The starting design was a 63-residue minibinder that laid two helices across strands and adjoining loops of its target, an AA9 family lytic polysaccharide monooxygenase from Agaricomycetes. All structures and effects described here came from computational assessment of the interface, and none was measured in an experiment.

Target sequence: MHIKILALTTAFFAQNVYAHGYVPWLRIDGIKVVPGWNVPTDPYTNPPPARVVRRTPNDSGFVSNPASGDITCSIGNYLPSSAITVSVPAGGKVEFLWNSWPLGHYGPVINYMAKCPGSCSTWKGDTGKPWFKISQETYANGQWAADKLAKNNATWAVTIPKNLASGEYLLRHEITVTGGGSANPSGLAFPGAYSATDPGVLFNPYLGEASNAAYIAPGGPVTSV

Starting design: QLEPAGNATPEEDDEAFAELKARYDELQAEHDAAGEDEREEVREKFEEVMKELEDYFAADDDN

Structure prediction before any mutation:
Amino acid sequence: MHIKILALTTAFFAQNVYAHGYVPWLRIDGIKVVPGWNVPTDPYTNPPPARVVRRTPNDSGFVSNPASGDITCSIGNYLPSSAITVSVPAGGKVEFLWNSWPLGHYGPVINYMAKCPGSCSTWKGDTGKPWFKISQETYANGQWAADKLAKNNATWAVTIPKNLASGEYLLRHEITVTGGGSANPSGLAFPGAYSATDPGVLFNPYLGEASNAAYIAPGGPVTSV
Amino acid sequence: QLEPAGNATPEEDDEAFAELKARYDELQAEHDAAGEDEREEVREKFEEVMKELEDYFAADDDN
Repeated sequence: MHIKILALTTAFFAQNVYAHGYVPWLRIDGIKVVPGWNVPTDPYTNPPPARVVRRTPNDSGFVSNPASGDITCSIGNYLPSSAITVSVPAGGKVEFLWNSWPLGHYGPVINYMAKCPGSCSTWKGDTGKPWFKISQETYANGQWAADKLAKNNATWAVTIPKNLASGEYLLRHEITVTGGGSANPSGLAFPGAYSATDPGVLFNPYLGEASNAAYIAPGGPVTSV
Repeated sequence: QLEPAGNATPEEDDEAFAELKARYDELQAEHDAAGEDEREEVREKFEEVMKELEDYFAADDDN
């Protein structure tokens, strides 16, 4: 039993002018590597290349130099004219292979899915309430999930639920970098999912262990599937 | 690595990806250091690496 996925990646940054990550590859079931969105080349390619990760903003990806100035990370929810799906078995593993992720960009890693009403190539994921959370990691054992990702060669594995109906699904993979006031609630992919004042969005990770251990991620609990 | 991915073993696939990743990381460093005028040439090298990845793993799809 197989489903088809199209990935969306989102990273919120609290600090100006620090490098962003992007996801140039996915790895399926530990063996098949497929091209995601490669920020250094794909925005400049005509016609747009066929990719299994939706386009992210050009300024979100490959600059690793600190510089003064504001870098705003927006949601990777562009219209997917070149986006394609990849087949994954139900219960299969999808690994997000980020180009890099800097240590100390603290925050949870949260994953959602939404069943596309038809083809995922024609739907932004911004209508109705289609999104359900399939996994999250926040703060545990003295470590934020984003740091865990960074220390694992910028790689994060997600298991696809076994009990999904056949069809095409969007898979949203989100790193929320806490500690800033510039919350861009990914609510454009989730109309109404987050508010700018949600305590899981507007959160200070520098107040110590007890505060971090009490962190509650936005978007409600993981959905039983 | 220009070798098409056919009936490669899992270990051979891991090595091929690791070599492509190493080339990718070098190009990312070169791109980050380059001025705007120089980045277009670096993008051409990136496109070659991405094409090699696509060709290598597309040949594995039939298996």

On the binder's first helix, F17, K21 and Y24 gathered around target W25, and Y24 also hydrogen bonded to target Y22 and N38. The second helix ran from the target loop holding P40, T41 and Y44 to the strand holding K32 and V33. Each design below was made from the best one so far, called the parent.

The first design changed L to A at position 53, where the leucine on the second helix had rested against target W25 and V33. It was predicted to bind more tightly and became the parent. The alanine only grazed W25, but binder F57 now reached target K32 and binder E47 gained a hydrogen bond to target T45. A smaller side chain may have let the helix settle more comfortably.

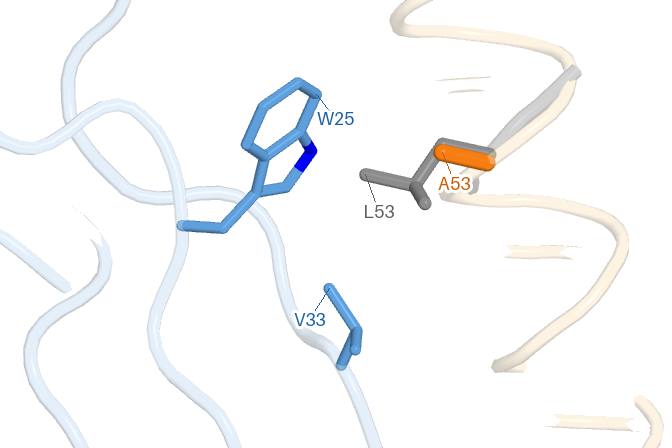
L to A at position 53 beside target W25 and V33, with the old side chain in gray, the new one in orange and target residues in blue. Dashes in these pictures mark polar contacts in a single prediction; a bond that most other predictions lack is treated as absent in the text.

The next design combined K to R at position 21, Q to R at position 28 and D to F at position 61. In the parent, K21 lay against target W25, Q28 hydrogen bonded to target Y22 and N99, and D61, in the binder's tail, brushed target K32. The combination came out behind in the prediction and was dropped. R21 added hydrogen bonds to the backbone of target W98 and N99, R28 touched N99 without bonding, and F61 found target V34, P35, V52 and I84. The contacts recently gained by binder E47 and F57 disappeared, though no single mutation could be blamed.

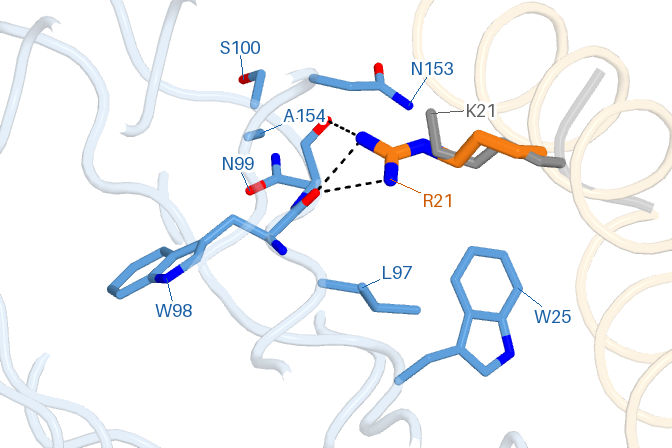
K to R at position 21, with target W25, W98 and N99 among its neighbors.

Another design changed M to Q at position 50, in the middle of the second helix, where methionine touched target W25, P35 and N38. This was predicted to weaken binding, and the parent stayed. Glutamine hydrogen bonded to N38 but gave up the packing against W25 and P35, suggesting that an amide was a poor substitute for nonpolar contact here.

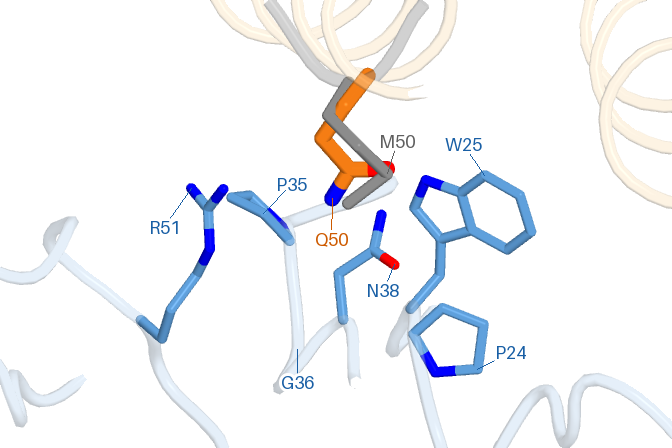
M to Q at position 50, facing target W25, P35 and N38.

Farther along that helix, F to M at position 57 replaced a ring that lay over target K32 and V33. The mutation was computed to be strongly unfavorable and was not kept. The complex could not be modelled reliably, so there were no new contacts to interpret, although the loss of a flat, rigid side chain was a plausible cause.

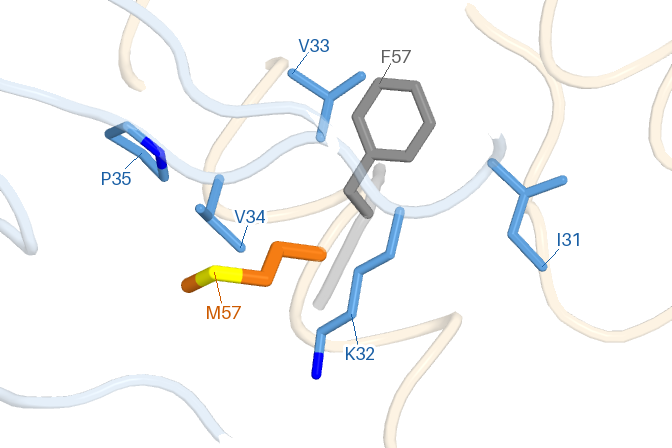
F to M at position 57, along the target stretch from I31 to P35.

E to R at position 47 reversed the charge of a second-helix residue that touched target T41 and hydrogen bonded to T45. This design came out ahead in the prediction and took over as parent. Arginine preserved both interactions and added a hydrogen bond to the backbone of target Y44. Its length and its hydrogen-bond donors probably suited the oxygen atoms along this loop.

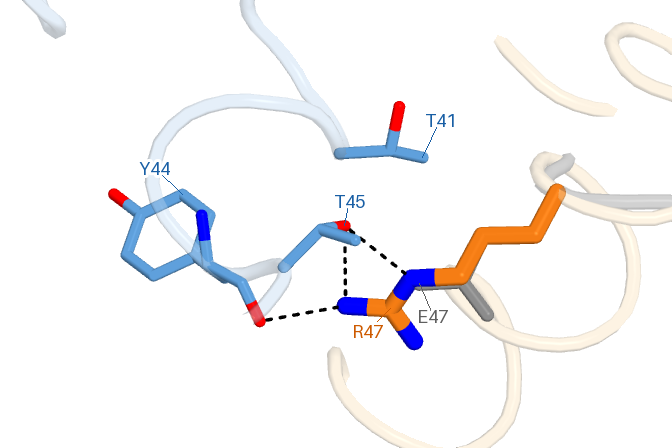
E to R at position 47, next to target T41, Y44 and T45.

F to L at position 57 put a branched aliphatic side chain in place of the ring covering target K32 and V33. The design was predicted to bind far more weakly, so phenylalanine remained. Leucine reached the same target residues, and the contacts alone did not explain the gap. The broad face of a ring may have covered the strand better.

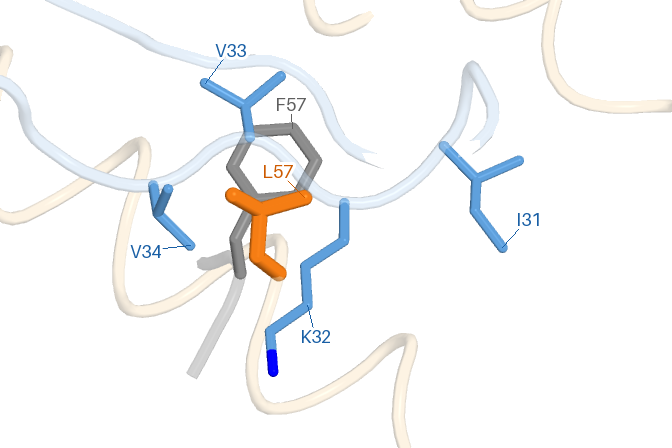
F to L at position 57, over target K32 and V33.

The following design carried M to I at position 50, where the parent's methionine leaned on target W25 and N38. The change was computed to be favorable and was carried forward. Isoleucine sat against target P35 and N38, and binder A53 came into firmer contact with W25, although binder K21 left W25 and R47 left target T41. A compact, beta-branched side chain seemed to fit this space better than a long, flexible one.

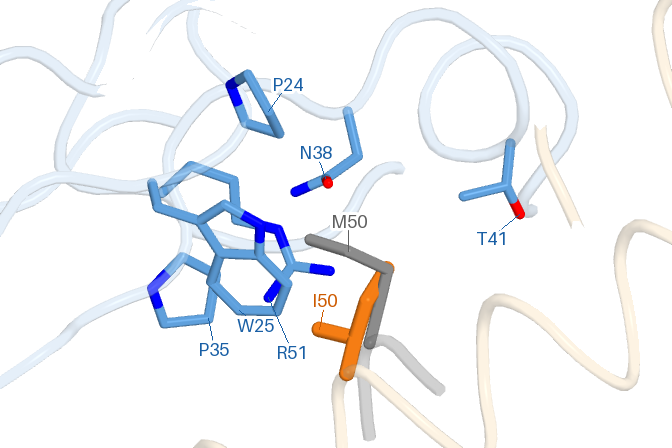
M to I at position 50, among target W25, P35 and N38.

F to Y at position 57 added a hydroxyl to the ring resting on target K32 and V33. It came out behind in the prediction and was set aside. Tyrosine kept the same partners, leaving no lost contact to account for the result. One possibility was that the hydroxyl was partly shielded from water without gaining a hydrogen bond.

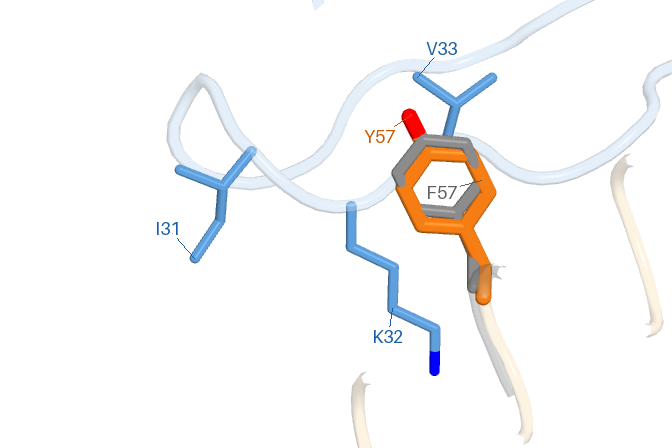
F to Y at position 57, near target I31, K32 and V33.

In the binder's tail, D to T at position 61 removed an aspartate that formed a salt bridge with target K32. Predicted binding was essentially unchanged, and the parent was retained. Threonine made only glancing contact with K32, which implied that the salt bridge had contributed little, as is common for charge pairs on flexible loops.

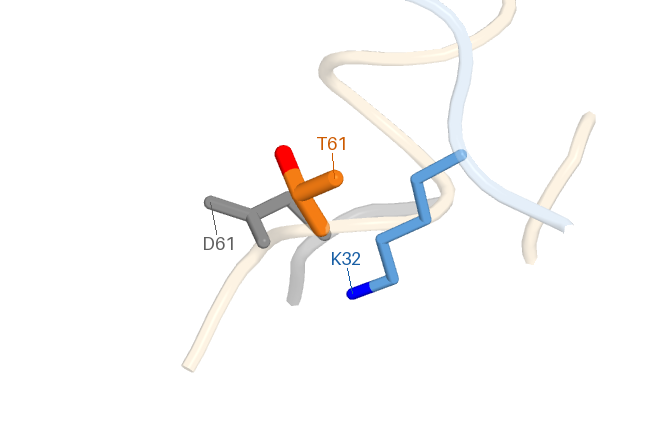
D to T at position 61, with target K32.

On the first helix, F to Y at position 17 altered a ring nestled against target W25, V33 and L97. The mutation was predicted to weaken binding and was not adopted. Tyrosine held the same neighbors, and the design even gained contacts elsewhere, including a hydrogen bond from binder K21 to the backbone of target N99. The cost may instead have come from placing a polar group in a hydrophobic patch.

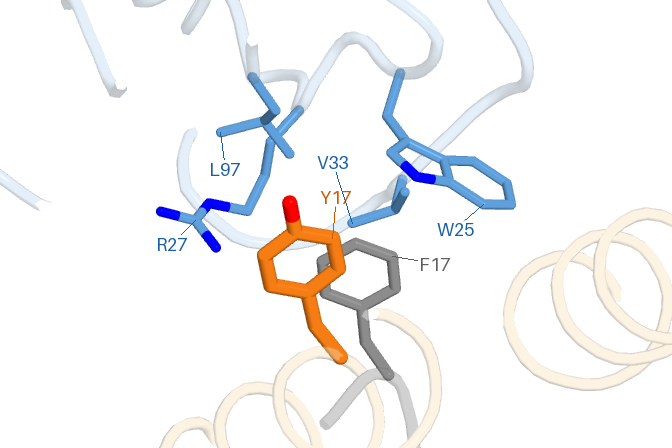
F to Y at position 17, surrounded by target W25, R27, V33 and L97.

I to N at position 50 exchanged the isoleucine lying against target P35 and N38 for a polar residue of similar size. This design fell far behind the parent in the prediction and was discarded. Asparagine hydrogen bonded to N38, but the binder shifted on the target. Despite new contacts such as a salt bridge from binder D14 to target R27, binder F17 lost target V33, and Y24 lost both its packing with W25 and its bond to Y22. As with glutamine, an amide's hydrogen bond apparently could not replace the packing.

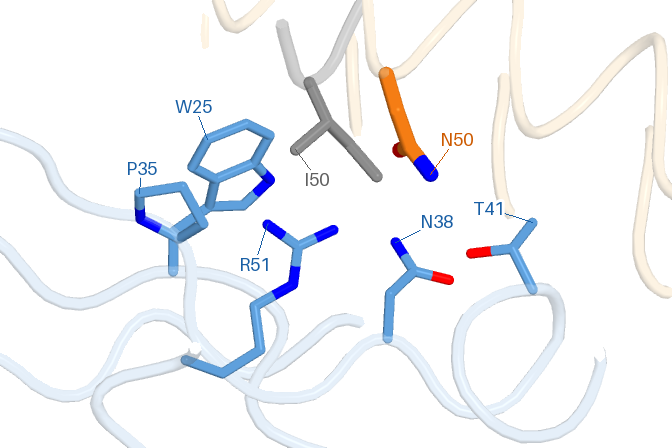
I to N at position 50, opposite target W25, P35 and N38.

Next came Q to V at position 28, where the first-helix glutamine touched target Y22 and hydrogen bonded to it. The prediction put this design about level with the parent, which stayed in place. Valine made no lasting contact with the target, while binder K21 returned to target W25. The glutamine's bond was either of little value or offset by that contact.

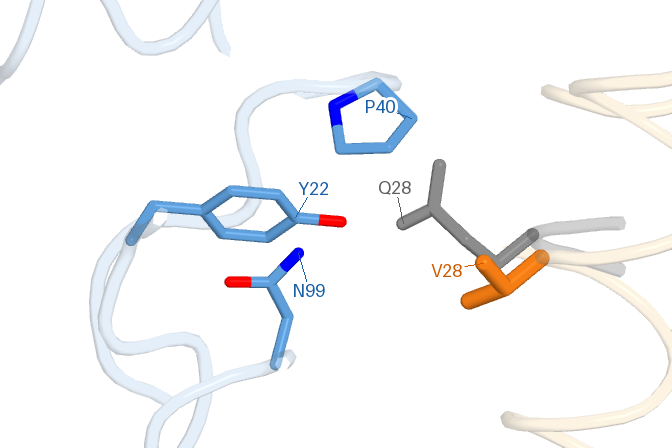
Q to V at position 28, with target Y22, P40 and N99.

Early in the second helix, R to I at position 43 replaced an arginine that hydrogen bonded to the backbone of target P40 and lay along T41 and Y44. Binding was predicted to be much weaker, and arginine was kept. Isoleucine touched only T41. It could not donate the hydrogen bond and was probably too short to reach Y44.

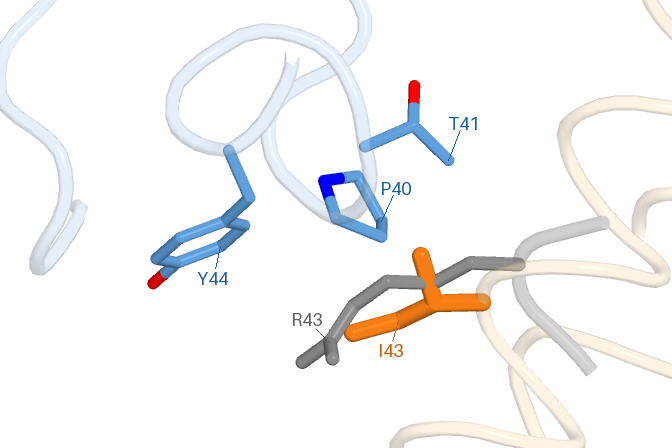
R to I at position 43, at the target loop containing P40, T41 and Y44.

A further design combined D to M at position 13, F to M at position 46 and D to V at position 60. D13 on the first helix had just skimmed target I31, F46 on the second had rested on target P40 and T41, and D60 in the tail had no stable partner. Together the mutations were predicted to strengthen binding, and this design became the parent. M13 packed against I31, M46 kept P40 and T41, and V60 met target K32. Binder R43 and R47 also gained packing with P40 and T41 respectively, and binder D62 made a backbone hydrogen bond to target H2. Added nonpolar contact at the edge of the site may have helped, but none of the mutations was tested alone.

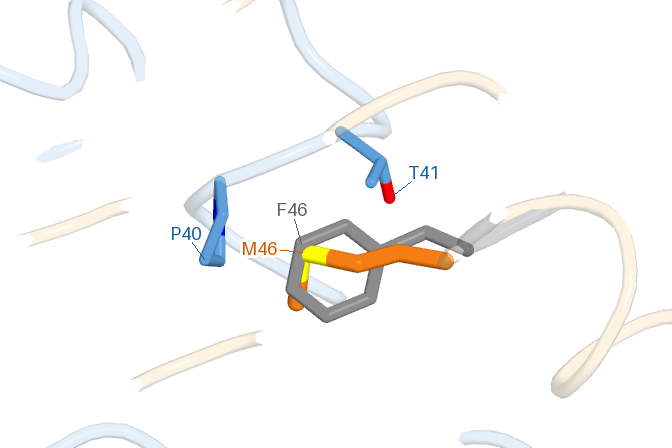
F to M at position 46, beside target P40 and T41.

I to T at position 50 kept the branched shape of the residue touching target P35 and N38 while making it smaller and more polar. The mutation was computed to be roughly neutral, and isoleucine stayed. Threonine leaned on target W25 instead. Its tolerance, in contrast to asparagine and glutamine, suggested that shape and continued packing mattered more here than strict hydrophobicity.

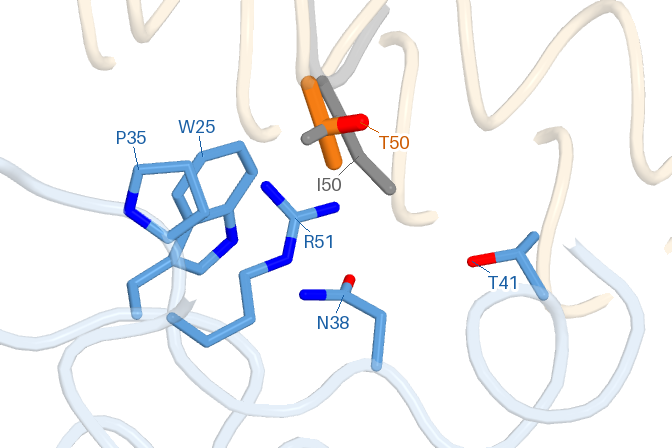
I to T at position 50, near target W25, P35 and N38.

The best design overall was the parent left at this point, and it was predicted to bind far more tightly than the start, with a confidently modelled interface. It carried D to M at position 13, F to M at position 46, E to R at position 47, M to I at position 50, L to A at position 53 and D to V at position 60.

Final design: QLEPAGNATPEEMDEAFAELKARYDELQAEHDAAGEDEREEVREKMREVIKEAEDYFAAVDDN

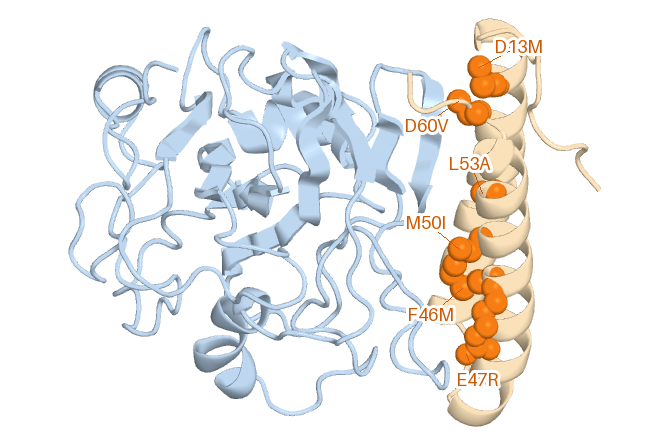
The whole final complex, with the target in pale blue, the binder in pale orange and the side chains that differ from the start as orange spheres.

For this target, the predictions favored a binder that covered the strand surface around W25 and V33 with well-fitted nonpolar side chains. That meant phenylalanine at binder positions 17 and 57, a small alanine at 53 and a compact, beta-branched residue at 50. Against the target loop from P40 to T45, they favored arginine at binder positions 43 and 47, each long enough to hydrogen bond to the backbone. Methionines at 13 and 46 and valine at 60 were favored as a set, while binder Y24 and E54 made the same contacts in the start and final designs but were never varied.

The polar contacts of binder Q28 and D61 could each be removed with little predicted effect. The changes to avoid, according to the predictions, were an amide at position 50, tyrosine at 17 or 57, an aliphatic side chain at 57 and a short hydrophobic residue in place of the arginine at 43.